Single substitutions in a minibinder against a MarR family regulator

The target is a MarR family winged helix-turn-helix transcriptional regulator from Faecalicatena.

Target sequence: MEKKEIPEWIRHMEMIESIRLFSNLYTQKTPKGAFCTAQEVDALFRIELGHGSLSPYELSRQMGVSKPLVSRLLESLTEKALVEKKASESDRRSYRLDLTVKGRETLESTYYYFIEPLERLEKKLGKDQCSELLRLIALANTKNDSKQD

Starting minibinder: NPLSNEELLRILERRLERLERRLRELNRRMEAGEEDPEELDAAFFNVVVQIMAVHFRMARVRREMAQ

The predicted pose of the binder on its target:
Amino acid sequence: MEKKEIPEWIRHMEMIESIRLFSNLYTQKTPKGAFCTAQEVDALFRIELGHGSLSPYELSRQMGVSKPLVSRLLESLTEKALVEKKASESDRRSYRLDLTVKGRETLESTYYYFIEPLERLEKKLGKDQCSELLRLIALANTKNDSKQD
Amino acid sequence: NPLSNEELLRILERRLERLERRLRELNRRMEAGEEDPEELDAAFFNVVVQIMAVHFRMARVRREMAQ
Repeated sequence: MEKKEIPEWIRHMEMIESIRLFSNLYTQKTPKGAFCTAQEVDALFRIELGHGSLSPYELSRQMGVSKPLVSRLLESLTEKALVEKKASESDRRSYRLDLTVKGRETLESTYYYFIEPLERLEKKLGKDQCSELLRLIALANTKNDSKQD
Repeated sequence: NPLSNEELLRILERRLERLERRLRELNRRMEAGEEDPEELDAAFFNVVVQIMAVHFRMARVRREMAQ
């Protein structure tokens, strides 16, 4: 029995749906109404890396942002109960930053929100096939000279 | 093994430096206020998550070297 040829527009519709399903399963977008902005998450991570020793000054230098911006970030993070201040052992006018338990949980959940689908993809395909998929995606994303036809 | 753990750490450190520079540039663009904040925030999340992943990988390699 001869195989009936599938109309091209149906094949293209199937491709569109496959791409949408893949995106839904394996990628995340920045969640609307996220509890923290990306700058706030960056600050949380740097405070965690400091292991309770990071000052607001060091935070501003690591982030490459102004001191007033860091002050606003820290006010927001403190109001959200994500960071706490600890007195310096030798300098009463300075303080160090540490994450609260909630702050650490927020940082971890943010990381897993973005990374977990990608870990599932690699587990499903294996490293070789995942690398080839990413290579093909990168090739498709390359900007060429115009394709006007 | 084609790469030693020391070579891998140096590669990860260079990648971290590039990501850190990109993050600082994104911060300057946000403070400038000339672009769509939602697009900048999405790009910022992408870079922050990559920085976190590099740090986790470096920590794992260092633990393996200590065994």

All structures are computed, and the effect of each substitution is inferred from the predicted interface rather than measured.

1. V48T, in helix 2 of the binder, is computed to be unfavorable. In the starting design V48 packs against V41 and D42 of the target, whereas the variant yields no reliable pose from which to read contacts. Threonine has nearly the shape of valine but carries a hydroxyl in place of a methyl group, which suggests that this site prefers a nonpolar side chain. V48 stays.

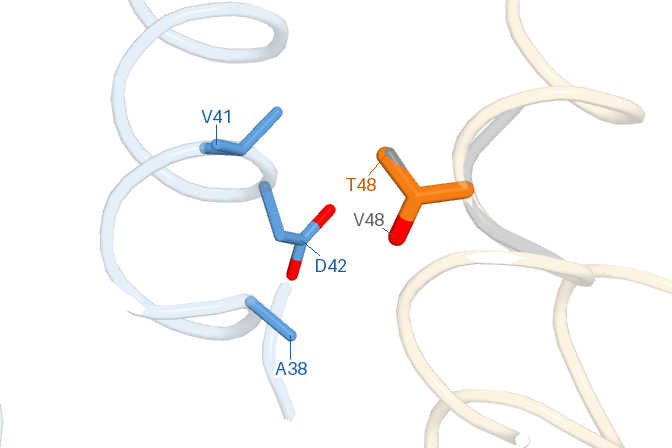
Binder substitution V48T beside target A38, V41 and D42, with the old side chain in gray, the new one in orange and the target's residues in blue. These views use one predicted model apiece and draw its polar contacts as dashes; the text follows the consensus of the predictions, so the two can differ.

2. N27I, in helix 1, ranks worse than the starting design. N27 hydrogen-bonds to target Q39 and to the backbone of target M63, and it rests against target V65. Isoleucine keeps the V65 contact but has no polar group with which to make the hydrogen bonds. Their loss is the likely cost, and the substitution is dropped.

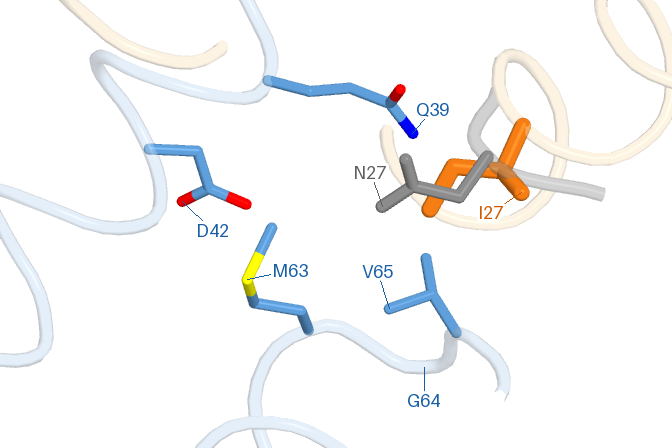
Binder substitution N27I with target Q39, D42, M63, G64 and V65.

3. With F45W in helix 2, the modelled interface improves. The binder's F45 lies among target T30, T37, A38, V41, T110 and F114, a site assembled from loop and helix residues. Tryptophan preserves all of these contacts and also reaches target P31 in the loop. Its larger ring system probably fills the site more completely, enough to outweigh the loss of a contact between binder M30 and target Q39. This variant becomes the best design so far.

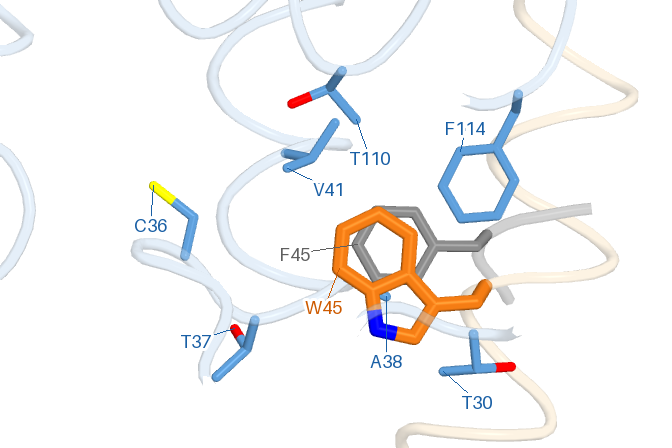
Binder substitution F45W among target T30, C36, T37, A38, V41, T110 and F114.

4. N27D comes out far behind the best design so far in the prediction. The hydrogen bonds from N27 to target Q39 and the M63 backbone give way to a complex that cannot be placed with confidence. Aspartate is about the size of asparagine, but it cannot donate a hydrogen bond and it brings a negative charge near target D42. Taken with N27I, this suggests that the position needs the neutral amide, which can both donate and accept. N27 is retained.

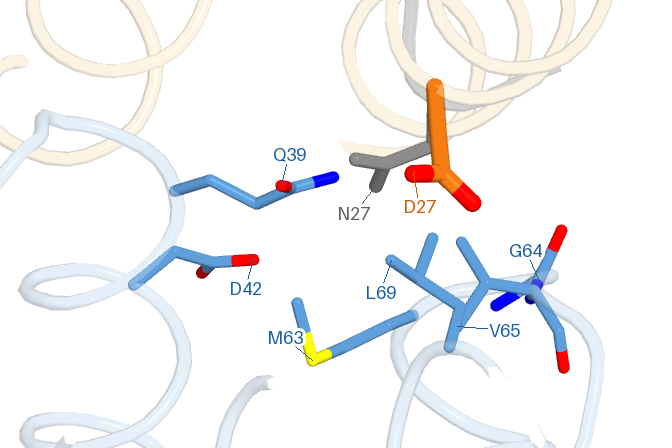
Binder substitution N27D, with the variant laid onto the earlier design's pose, near target Q39, D42, M63, G64, V65 and L69.

5. W45N is predicted to be strongly deleterious. W45 spans the site running from target T30 and P31 to T110 and F114, and with asparagine in its place no dependable pose emerges. A short polar side chain would leave much of that surface uncovered. The order of tryptophan, then phenylalanine, then asparagine is consistent with a site that rewards a large hydrophobic ring. W45 remains in the design.

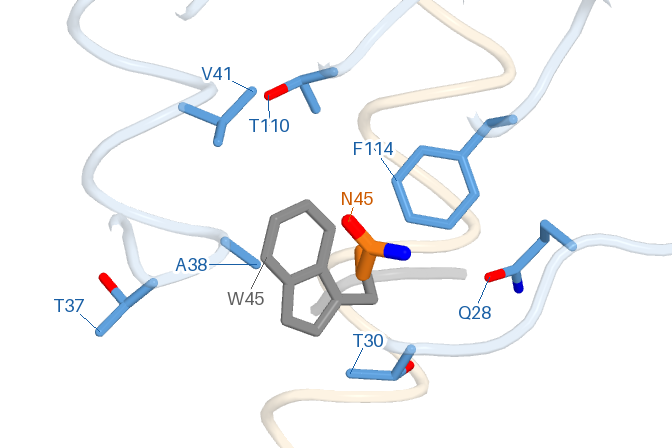
Binder substitution W45N with target Q28, T30, T37, A38, V41, T110 and F114.

6. M52Y, further along helix 2, ranks worse. Tyrosine touches the same target residues as methionine, namely F45, L107 and Y111, but the binder's F56, one turn away, loses its contact with target Y111. A rigid ring may fit this hydrophobic patch less well than a flexible chain and so disturb the packing next to it. The design keeps M52.

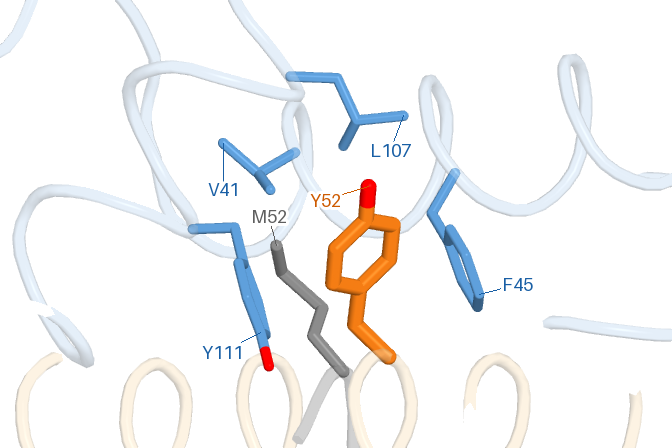
Binder substitution M52Y against target V41, F45, L107 and Y111.

7. The modelled interface deteriorates sharply with M52N. Where methionine packs against target F45, L107 and Y111, asparagine makes no consistent contact, and the binder adopts a different pose. The amide is probably too short and too polar for this patch. The shift implies that M52 helps to fix the position of the whole binder, and the variant is set aside.

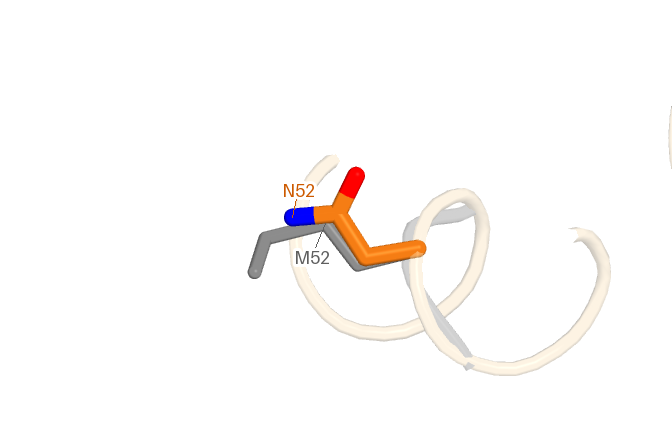
Binder substitution M52N, with the old binder laid onto the new pose and no target residue close enough to be drawn.

8. R24E, in helix 1, is computed to be highly unfavorable. In the best design so far R24 only grazes target Q62, M63 and G64, and glutamate just brushes G64. Such faint contacts do not explain so large an effect. Charge may be responsible, since M63 lies at the C-terminal end of a target helix, where exposed backbone carbonyls generally suit a positive side chain and oppose a negative one. R24 is kept.

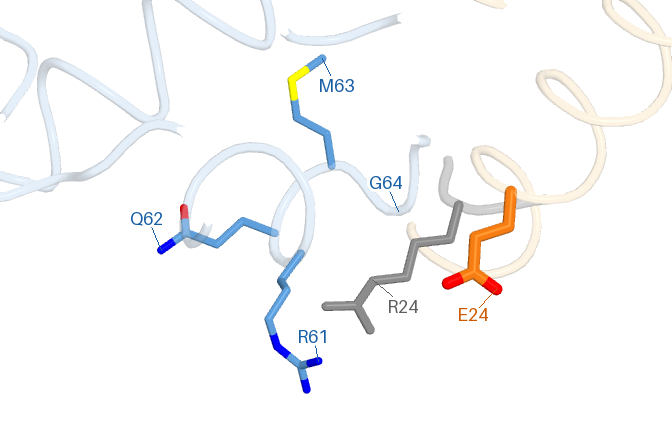
Binder substitution R24E near target R61, Q62, M63 and G64.

9. E20K, one turn earlier on helix 1, ranks far worse. E20 forms a salt bridge with target R46, while lysine finds no stable partner on the target. The reversal removes an attractive pair and puts a positive charge near the arginine, and either effect could contribute to the result. The best design so far is unchanged.

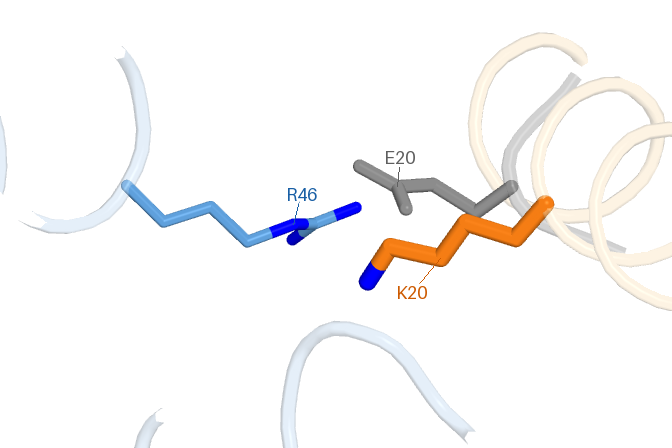
Binder substitution E20K opposite target R46.

10. M52F falls far behind in the prediction. Phenylalanine retains the contacts of methionine with target F45, L107 and Y111 and adds target V41, so a more extensive set of contacts does not by itself mean a better fit. With both aromatic residues and asparagine faring worse, the site appears to want a side chain that is both hydrophobic and flexible. The contacts do not show why phenylalanine costs more than tyrosine. Methionine again stays.

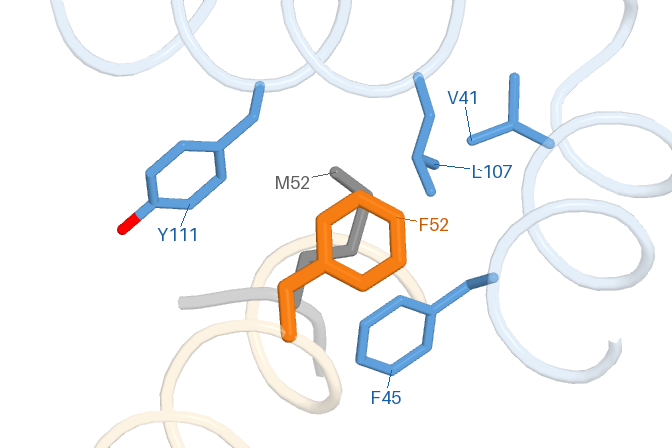
Binder substitution M52F against target V41, F45, L107 and Y111.

11. V48L is predicted to be beneficial. In the best design so far, binder V48 packs only against target D42, whereas leucine reaches both V41 and D42. Elsewhere, binder M30 regains its contact with target Q39, and binder F44 again packs against target D42. The extra carbon probably bridges a gap while keeping the position nonpolar, in line with the result for threonine. L48 is carried forward together with W45.

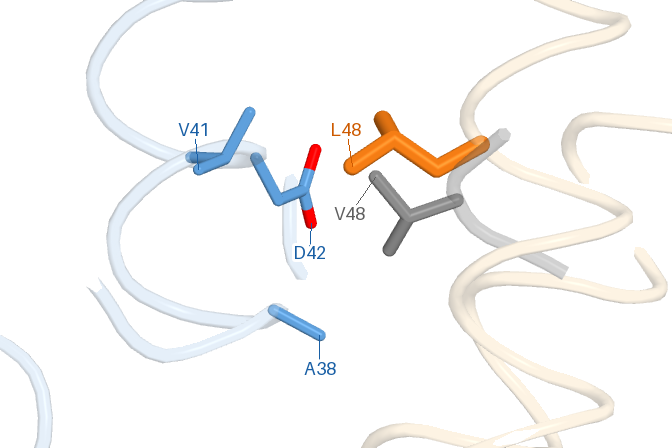
Binder substitution V48L beside target A38, V41 and D42.

12. E38Y, in helix 2, ranks worse than the new best design so far. Neither glutamate nor tyrosine makes a persistent contact with the target from this position, so the contacts leave the result unexplained. Loss of a longer-range attraction to target K32 is one possibility. The substitution is not adopted.

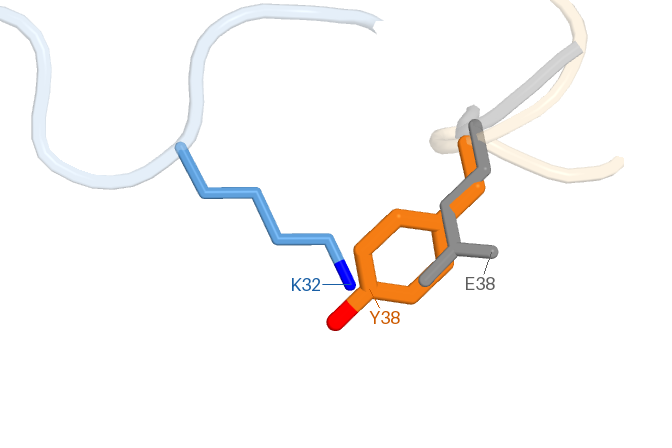
Binder substitution E38Y near target K32.

13. E31S, in helix 1, is predicted to be about neutral. E31 hydrogen-bonds to both the side chain and the backbone of target S66 and packs against target L69, while the shorter serine has no lasting contact with the target. These interactions therefore seem to contribute little, perhaps because exposed polar groups are satisfied nearly as well by water. With no clear gain, the design keeps E31.

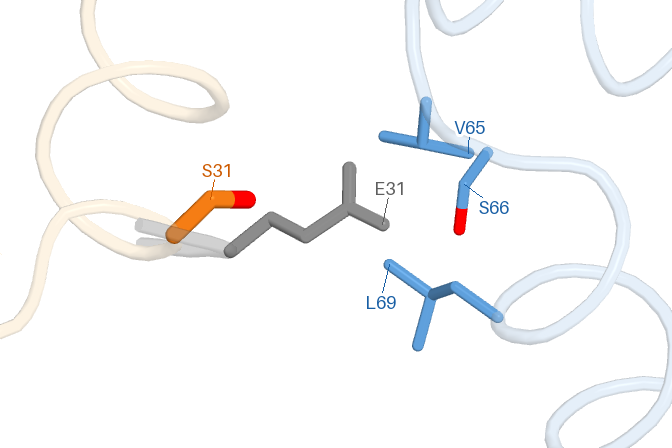
Binder substitution E31S with target V65, S66 and L69.

14. L48A is computed to be strongly unfavorable. Leucine packs against target V41 and D42, and alanine is too short to stay in touch with either. Binder E31 also loses its hydrogen bond to the backbone of target S66, and a new salt bridge between binder E38 and target K32 does not make up the deficit. All the variants at position 48 fit a requirement for a nonpolar side chain long enough to reach the target helix. L48 is retained.

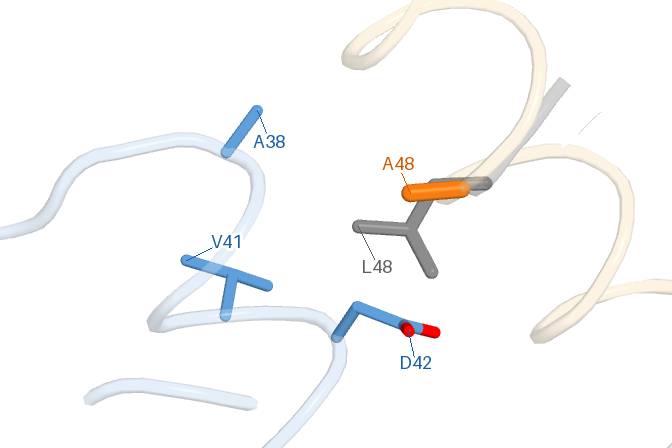
Binder substitution L48A beside target A38, V41 and D42.

15. F44Y, in helix 2, comes out ahead in the prediction. Tyrosine packs against target A38, Q39 and D42 as phenylalanine does, and its hydroxyl adds a hydrogen bond to D42. Nearby, binder D41 recovers a hydrogen bond to the backbone of target A38, and binder A42 comes to rest on target T30, although binder E31 loses its bond to the target S66 backbone. The likely advantage is that the ring keeps its packing while giving an adjacent carboxylate a partner. Y44 joins W45 and L48 in the best design so far.

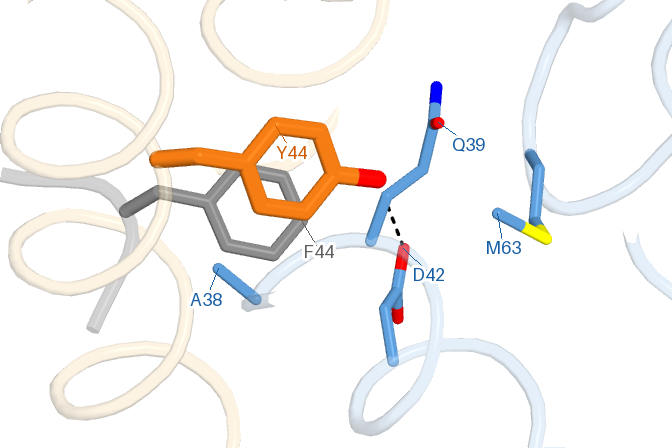
Binder substitution F44Y with target A38, Q39, D42 and M63.

16. With D41L in helix 2, the modelled interface deteriorates. The binder's D41 hydrogen-bonds to the backbone of target A38, near the start of a helix, where free amide groups suit an acidic side chain. Leucine trades this bond for packing against target T30. Binder R24 gains a contact with target M63, but binder A42 loses target T30 and W45 loses target T37. The new packing apparently fails to replace the hydrogen bond and the contacts displaced, so D41 stays.

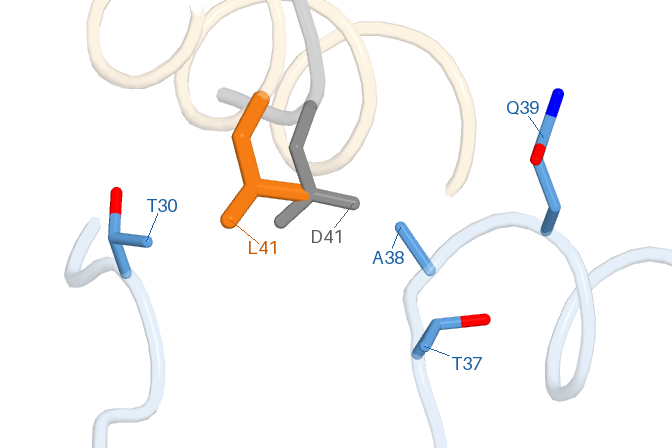
Binder substitution D41L near target T30, T37, A38 and Q39.

The best design overall is variant 15, which carries F44Y, F45W and V48L. It ranks far better than the starting design, and its interface is predicted with confidence.

Final minibinder: NPLSNEELLRILERRLERLERRLRELNRRMEAGEEDPEELDAAYWNVLVQIMAVHFRMARVRREMAQ

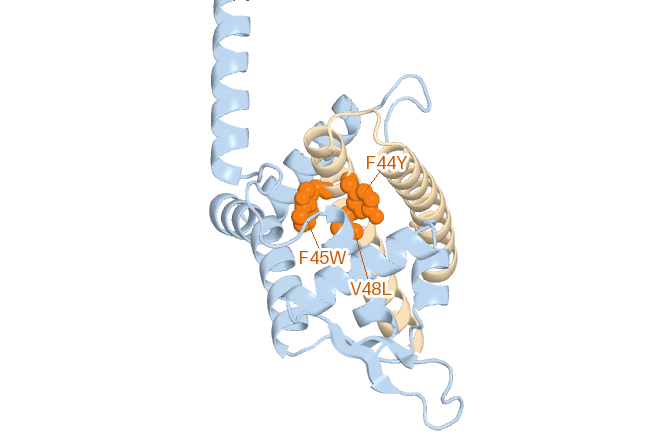
The final complex, with the target in pale blue, the binder in pale orange and the side chains that differ from the start as orange spheres.

For this target, the predictions favor a hydrophobic face on binder helix 2 with each side chain matched to its site. Position 45 does best with tryptophan, which covers the surface from target T30 and P31 across V41 to F114. Position 48 prefers leucine against target V41 and D42, and position 52 prefers flexible methionine against target F45 and Y111. Tyrosine at position 44 combines packing with a hydrogen bond to target D42. Binder V49, H55 and F56 extend this face over target F114, F45, L49 and Y111, but they are untested.

Around that face, the predictions favor specific polar residues on the binder: E20 opposite target R46, R24 beside target G64, N27 bonded to target Q39 and the M63 backbone, and D41 at the backbone of target A38. Position 31 tolerates the loss of its contacts, while position 38 does better with glutamate than tyrosine despite having no steady partner. The changes to avoid, by the same predictions, are small or polar side chains at positions 45, 48 and 52, aromatic rings at 52, charge reversal at 20 or 24, an acid at 27, and aliphatic replacements for the hydrogen-bonding residues at 27 and 41.